Designing a nanobody against a Bacillaceae kinase

This site on a Bacillaceae kinase mixes basic, acidic and hydrophobic side chains. A binder must cover the nonpolar surface while finding partners for the polar groups it takes out of water. Every structure and binding outcome here is computed rather than measured.

Target sequence: MPKKLFKKKTITEKDVAKYSVIGDGSDGIVYQISSKKCVKLFFKEETCKLELRGLKAGKSSLALPKLYEYGDNYIVSEYIEGISLARYLKRGYKIDEALTKKILFVLKEFQRIGFTRWDTDARHVLICEKTGGLKIVDHKRAFGKTRRMPIKLMNDLDKLGGVTDFLTHVKKLNPALYPDWSTYYKEQLQPRNMS

Starting nanobody (VHH): QVQLQESGGGLVQAGGSLRLSCAASGSDFRLSDFGWYRQAPGKLRELVAAILIRGTTNYADSVKGRFTISRDNAKNTVYLQMNSLKAEDTAVYYCNAIDGHYGSDEDYWGQGTQVTVSS

Structure prediction before any mutation:
Amino acid sequence: MPKKLFKKKTITEKDVAKYSVIGDGSDGIVYQISSKKCVKLFFKEETCKLELRGLKAGKSSLALPKLYEYGDNYIVSEYIEGISLARYLKRGYKIDEALTKKILFVLKEFQRIGFTRWDTDARHVLICEKTGGLKIVDHKRAFGKTRRMPIKLMNDLDKLGGVTDFLTHVKKLNPALYPDWSTYYKEQLQPRNMS
Amino acid sequence: QVQLQESGGGLVQAGGSLRLSCAASGSDFRLSDFGWYRQAPGKLRELVAAILIRGTTNYADSVKGRFTISRDNAKNTVYLQMNSLKAEDTAVYYCNAIDGHYGSDEDYWGQGTQVTVSS
């Protein structure tokens, strides 16, 4: 086992002051430790516990960052060098069949590792620049309200202009999913875009 | 926080060339990806070109082969080289930065620079 980076269960900004900030959000601040590792310093221990539960359940999954170390208010995990799916679409790239296949793999992995929420935000889907593989961040809602259709993801893709391409590829790659997801699009998203 | 200042716009004849610059200030240049967007009167703002942190580029079909985006990390500056300009390239051009890649979706925009292509 590698030595723990931090000797405490709870850390402060002083413990991470030498590292560069690579992200922040409502839940905490992410610092880059090395080319391979980052640490998230959580504002609330409750949120850290929820995220940690998701990462532990997904320990064997390639769809999640590797978990290296944790305490009560921090998590050390794999640093993913890449671009989010949301940014990818904002930068003019399109969702092709290969990317759709990777997204479907991720959603199936959520089911396999026992998540109750088989959904994610487009901004939390990271496309690794070196490999093109997908890693999903932000798992605090992994065991929240049951969701077996990627509603938030489809909403995000609709706003970003990718949902029809995505559904076209889903129809080919996994026809069993297409009817329900297409019905959601037709009934909930398509009318908003037209009105 | 990132602040962006565009320059290099102006009036140019069709077939001519122009280079836009986007000077970025703040600590996030090396961790940001950038895009050039344009908006003509009465039209929606559209992506023209993008350059990612590692230098990969993407272009709108309408400018591919004529425009080149580049970045100089030492000067904290992004460039758009525009060649073979057409009247339809007339627009306000905006520089955009998106920093971080851990769930951040926050954009930073410049004030824009006018490009006018005369026939």

Residues are numbered sequentially along each chain, without an antibody numbering scheme. Each variant is built on the best design so far, called the template, and all replacements are in the binder.

1. I53->P alters a CDR2 residue with no steady target contact. Would this variant be predicted to bind better or worse than the template? Result: Far better, and it becomes the template. P53 rests against target I83, while binder L31 and R54 gain backbone hydrogen bonds to target R87 and E129. Proline's ring may hold the loop in a shape that fits.

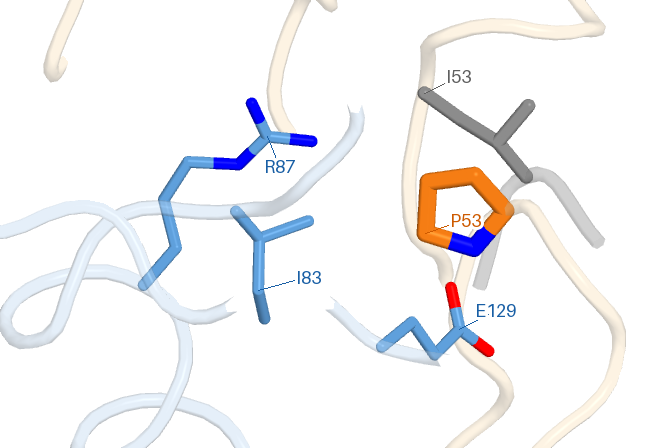
I53->P near target I83, R87 and E129, with the old side chain gray, the new one orange and target residues blue. Throughout, dashed lines are the polar contacts of just the one model drawn; the discussion ignores those that don't recur across predictions.

2. G100->A adds a methyl group in CDR3, where glycine grazes target I22 and R87. What does this do to the modelled interaction? Result: It loosens. Alanine makes no steady contact, and the loop may need glycine's backbone freedom.

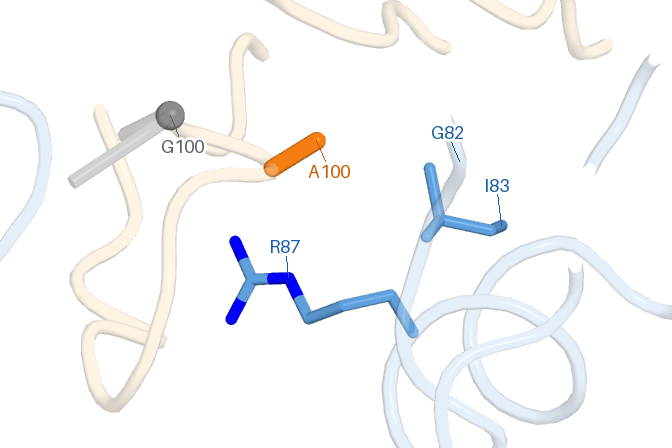
G100->A near target G82, I83 and R87.

3. N58->Q lengthens a CDR2 amide that hydrogen-bonds to the backbone of target R91 and G92 and lies against Y93. Does this damage the predicted interface? Result: Yes, severely. No reliable bound arrangement emerges, suggesting that the amide's reach matters.

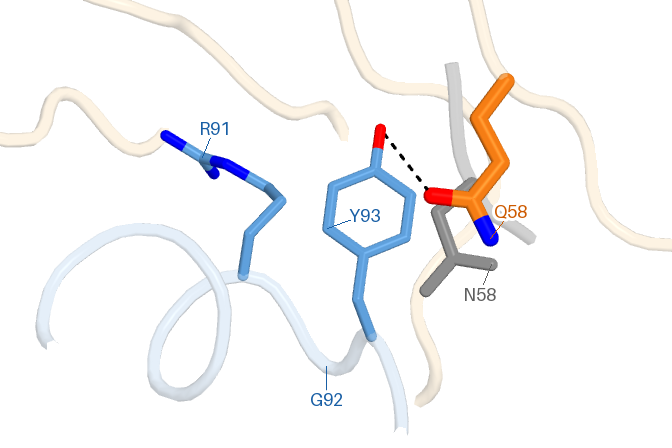
N58->Q beside target R91, G92 and Y93.

4. D33->S replaces a CDR1 aspartate that forms salt bridges with target R87 and R91. How is the computed favourability of binding affected? Result: It falls sharply. Serine hydrogen-bonds to R91, but both salt bridges vanish, so the charge probably matters.

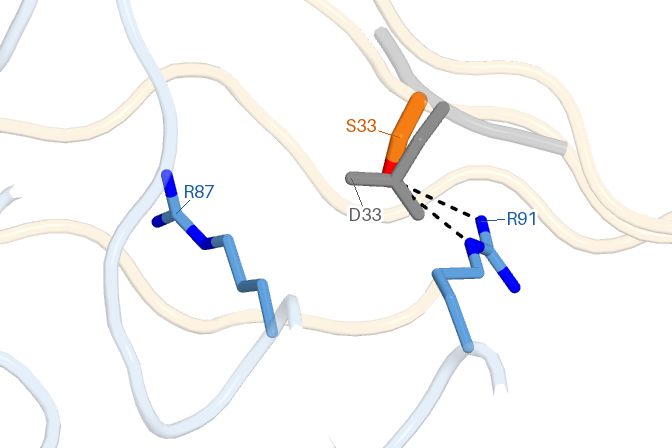
D33->S beside target R87 and R91.

5. D33->E puts a longer acid at those same two target arginines. Is better or worse binding expected? Result: Far worse, with no dependable model of the complex. Charge alone seems insufficient; the extra methylene may misplace the carboxylate.

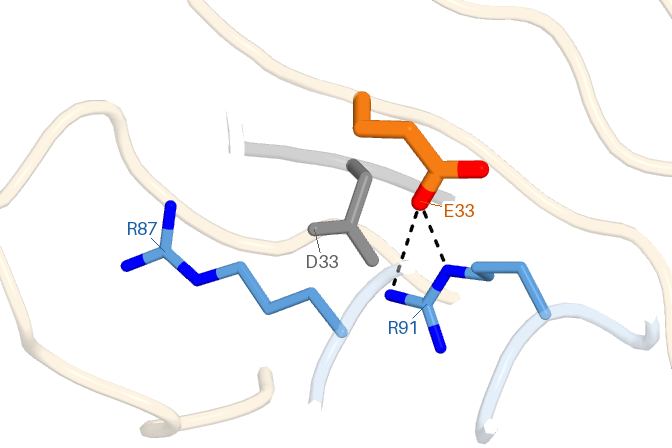
D33->E beside target R87 and R91.

6. D28->N neutralizes a CDR1 residue lacking steady target contact. What happens to the predicted interaction? Result: It tightens, and this variant becomes the template. N28 hydrogen-bonds to the backbone of target V21, and binder Y102 gains packing on target I22 and C38. The amide may help because, unlike a carboxylate, it can donate a hydrogen bond.

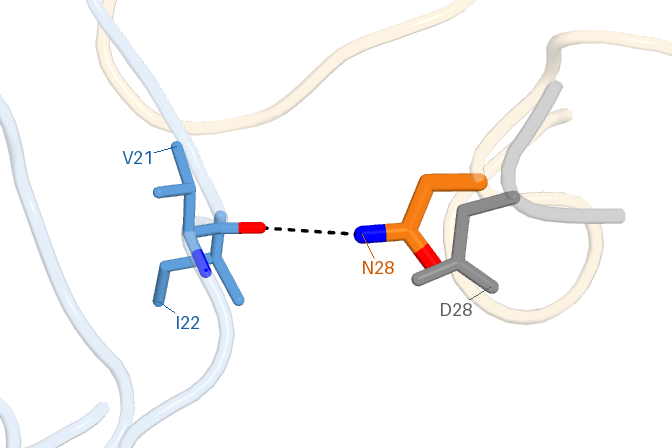
D28->N near target V21 and I22.

7. D33->N, T56->S and I98->M come together. D33 bridges the target arginines, T56 in CDR2 hydrogen-bonds to target E129, and I98 in CDR3 lies against target R87, K90 and R91. Does the modelled interface suffer? Result: Yes, binding likely weakens. S56 keeps its hydrogen bonds and M98 its packing, but M98 loses a backbone bond to R87 and N33 forms no salt bridges. The missing charge is a plausible cause, though it is not isolated.

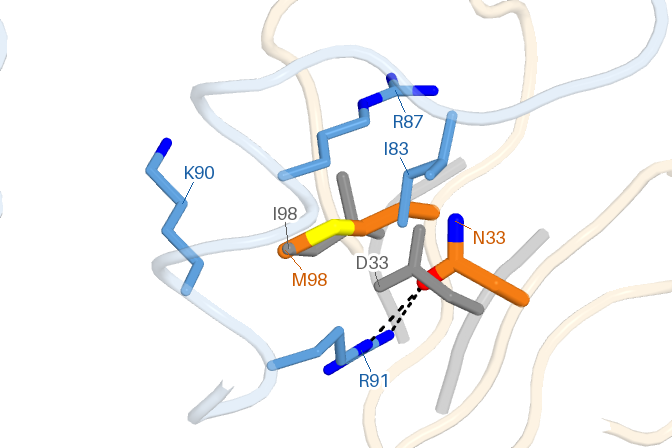
D33->N and I98->M near target I83, R87, K90 and R91.

8. R54->G and T56->S in CDR2 join G103->D in CDR3. R54 pairs with target E81 but sits near positive K130, T56 bonds to target E129, and G103 skims target D24 and R123. How does the predicted favourability of binding respond? Result: It is about the same, so the template stays. G54 keeps only a backbone bond to E129, while S56 and D103 hardly meet the target. Relief of repulsion from K130 may offset the lost contacts.

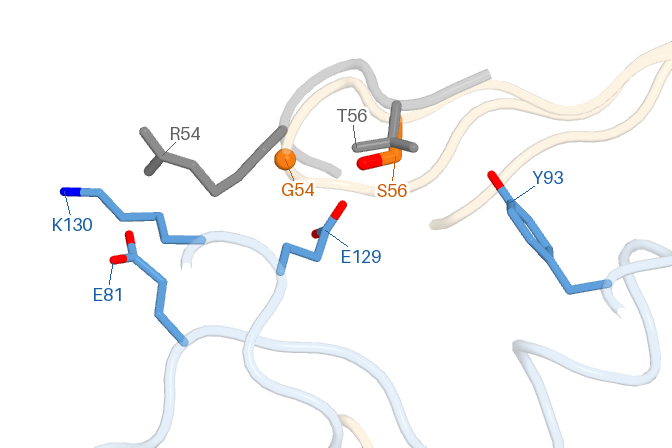
R54->G and T56->S near target E81, Y93, E129 and K130.

9. P53->K replaces the proline resting on target I83. Should the variant bind better or worse in the prediction? Result: Far worse. K53 gains a salt bridge with target E81, but the I83 packing goes, along with CDR1 contacts to target V21, I22 and Q32. Loop shape appears to outweigh an added ion pair.

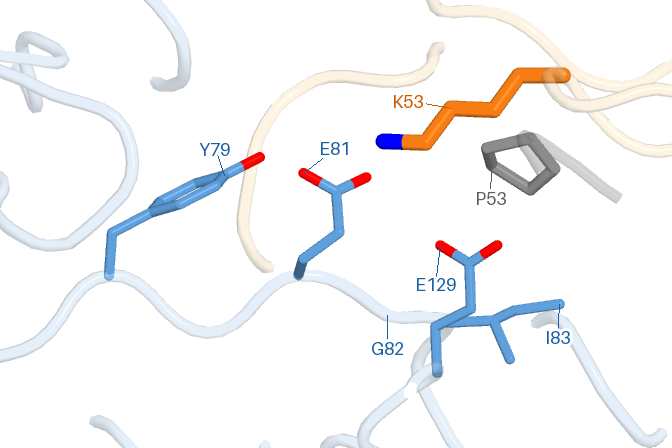
P53->K near target E81, I83 and E129.

10. Y102->F removes a hydroxyl in CDR3. The tyrosine nestles among target I22, V30, C38, Y79, L126 and V137 and hydrogen-bonds to the I80 backbone. What does this do to the computed interaction? Result: Nothing notable, and the template stays. F102 loses the hydrogen bond but still touches I22, V30 and L126, so the ring probably matters more than the hydroxyl.

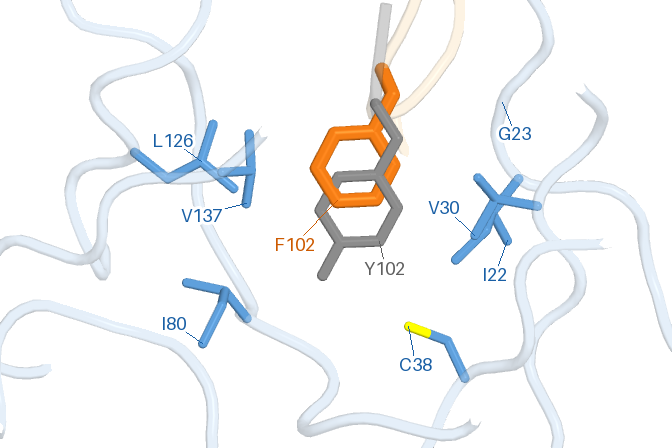
Y102->F among target I22, V30, C38, I80 and L126.

11. L31->I reshapes a CDR1 residue that touches target I22 and bonds through its backbone to target R87. Is the predicted interface damaged? Result: No, binding likely holds, and the template is unchanged. Isoleucine keeps both contacts, so either branching pattern seems to fit.

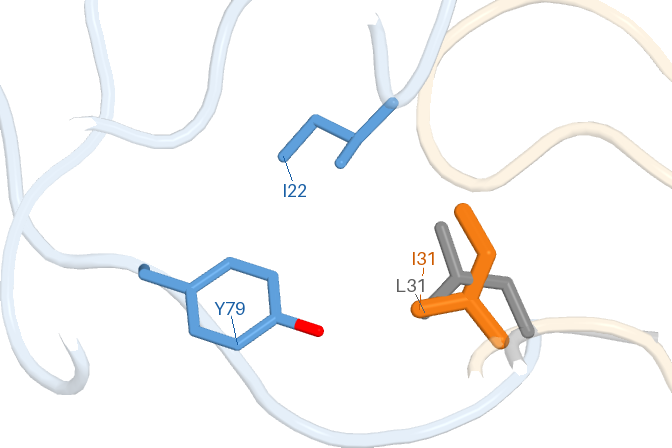
L31->I near target I22 and Y79.

12. D33->E, N58->W and N96->Q enlarge three residues that bond to target R91 from CDR1, CDR2 and CDR3. How is the modelled favourability of binding affected? Result: It drops steeply, and no binding mode is predicted with confidence. D33->E does this alone, so little can be inferred about the other two.

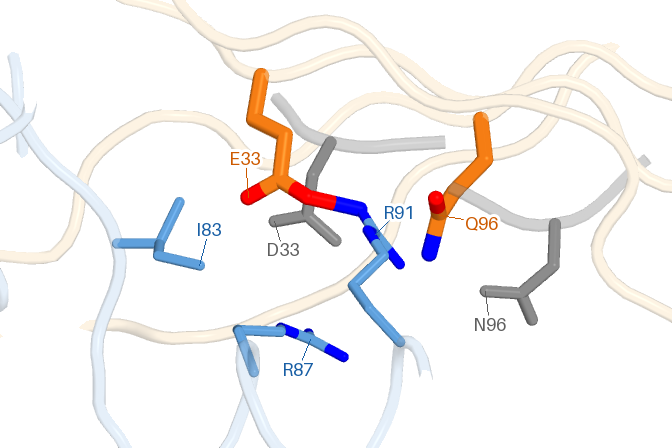
D33->E and N96->Q near target I83, R87 and R91.

13. N58->V makes nonpolar the residue that bonds to the backbone of target R91 and G92. Is binding predicted to be better or worse? Result: Far worse. Valine still touches target Y93 but cannot make those bonds. Taken with the glutamine variant, this suggests a need for both polarity and short reach.

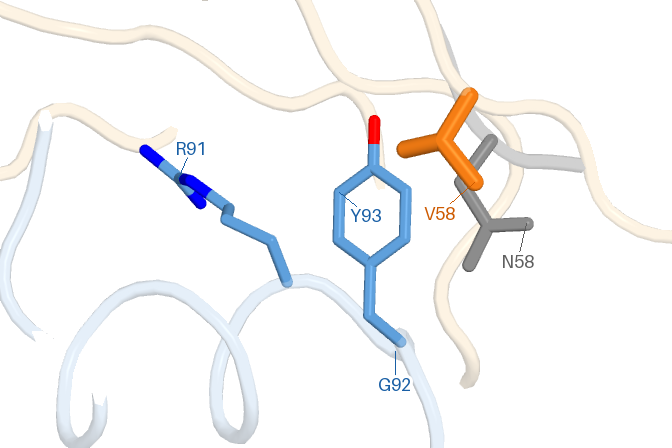
N58->V beside target R91, G92 and Y93.

14. F34->K replaces a CDR1 ring that only brushes target R91. What becomes of the computed interaction? Result: It loosens greatly. K34 also only brushes R91, so its direct contacts offer no explanation. Binder R30, L31 and P53 lose contacts, hinting that phenylalanine supports the loops.

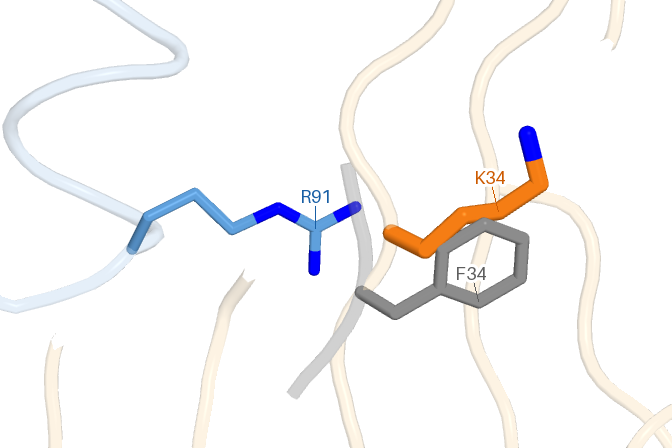
F34->K near target R91.

15. N28->Y, T57->Y and Y102->V come together. N28 bonds to target V21, the backbone of T57 in CDR2 bonds to target Y93, and Y102 occupies the hydrophobic patch around target L126. Does the modelled interface suffer? Result: Yes, heavily. Y28 trades its hydrogen bond for packing, Y57 keeps the backbone bond, and V102 reaches only L126. An underfilled patch may contribute, but the three effects cannot be separated.

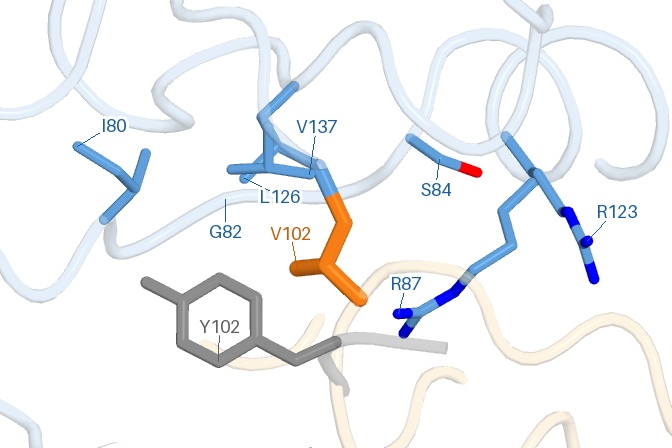
Y102->V near target I80, L126 and V137.

16. H101->N changes a CDR3 residue that lies against target I22 and Y79 and bonds to the backbone of I22 and I80. How is the predicted favourability of binding affected? Result: It is essentially unaffected, and the template stays. N101 makes a hydrogen bond to Y79 instead, which may compensate.

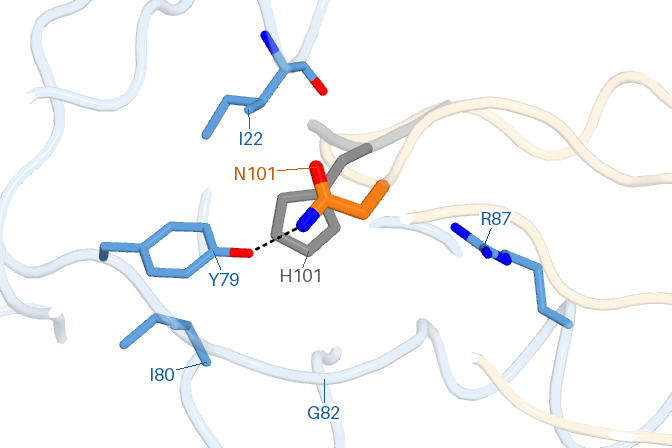
H101->N near target I22, Y79 and I80.

17. R54->L comes with I98->Q and D99->N in CDR3. R54 lies between target E81 and K130, I98 rests on target R87, K90 and R91, and D99 has no steady contact. Would the variant be expected to bind better or worse? Result: Better, and it becomes the template. L54 gives up the salt bridge but keeps the packing, with no positive charge beside K130. Q98 keeps its contacts and adds a hydrogen bond to the R87 backbone, while N99 just grazes R87. Any of the three could contribute.

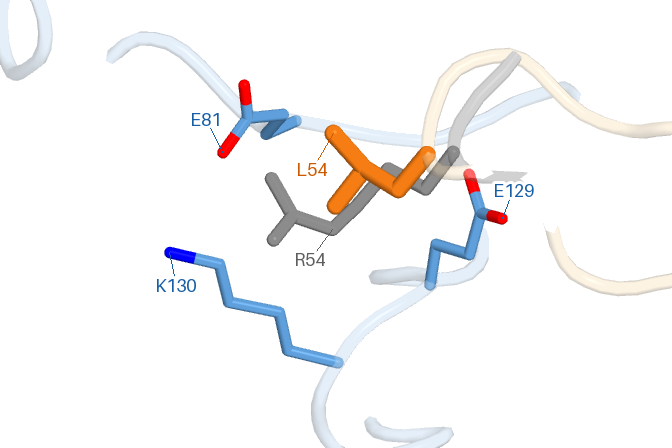
R54->L near target E81, E129 and K130.

18. L52->F enlarges a CDR2 residue lying against target I83, Y93 and E129. What does this do to the predicted interaction? Result: It loosens. F52 touches R91 in place of E129, while binder P53 loses target I83 and binder D33 no longer packs against target R91. The ring may displace its neighbours.

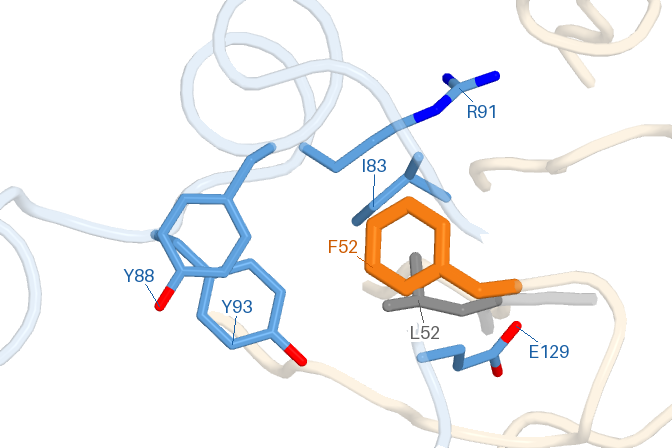
L52->F among target I83, R91, Y93 and E129.

The best design is variant 17, which carries D28->N, I53->P, R54->L, I98->Q and D99->N. Its interface is modelled with confidence, and it is predicted to bind far better than the starting nanobody.

Final sequence: QVQLQESGGGLVQAGGSLRLSCAASGSNFRLSDFGWYRQAPGKLRELVAAILPLGTTNYADSVKGRFTISRDNAKNTVYLQMNSLKAEDTAVYYCNAQNGHYGSDEDYWGQGTQVTVSS

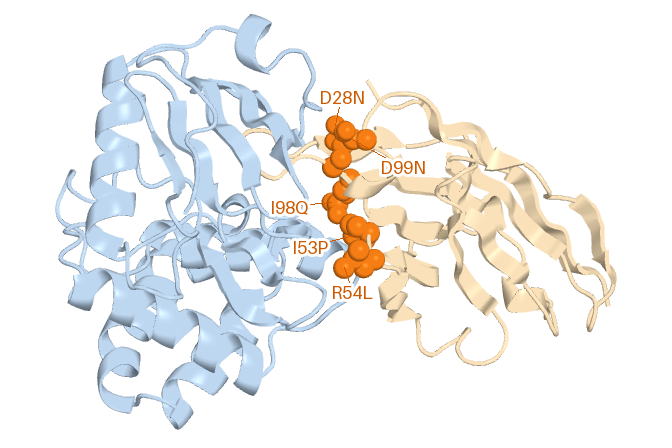
The final complex, with the target pale blue, the binder pale orange and side chains that differ from the start as orange spheres.

The predictions favor a binder organized around the target's helical R87 and R91 and the adjoining loop. Binder position 33 calls for aspartate's charge and length, and position 58 for asparagine's short amide, with Y37, N96 and Q98 adding hydrogen bonds nearby. Against target I83, they favor proline at binder position 53 and leucine at 52. The hydrophobic patch around target V30 and L126 suits an aromatic ring at binder position 102, with the hydroxyl optional. Asparagine at binder position 28 reaches the target V21 backbone. Leucine at 54, glutamine at 98 and asparagine at 99 are favored as a set, while positions 31 and 101 tolerate the replacements tried.

The predictions argue against lengthening binder residues 33 or 58, or removing the charge of the first or the polarity of the second. They also disfavor phenylalanine at 52, lysine at 34 or 53, and alanine in place of G100.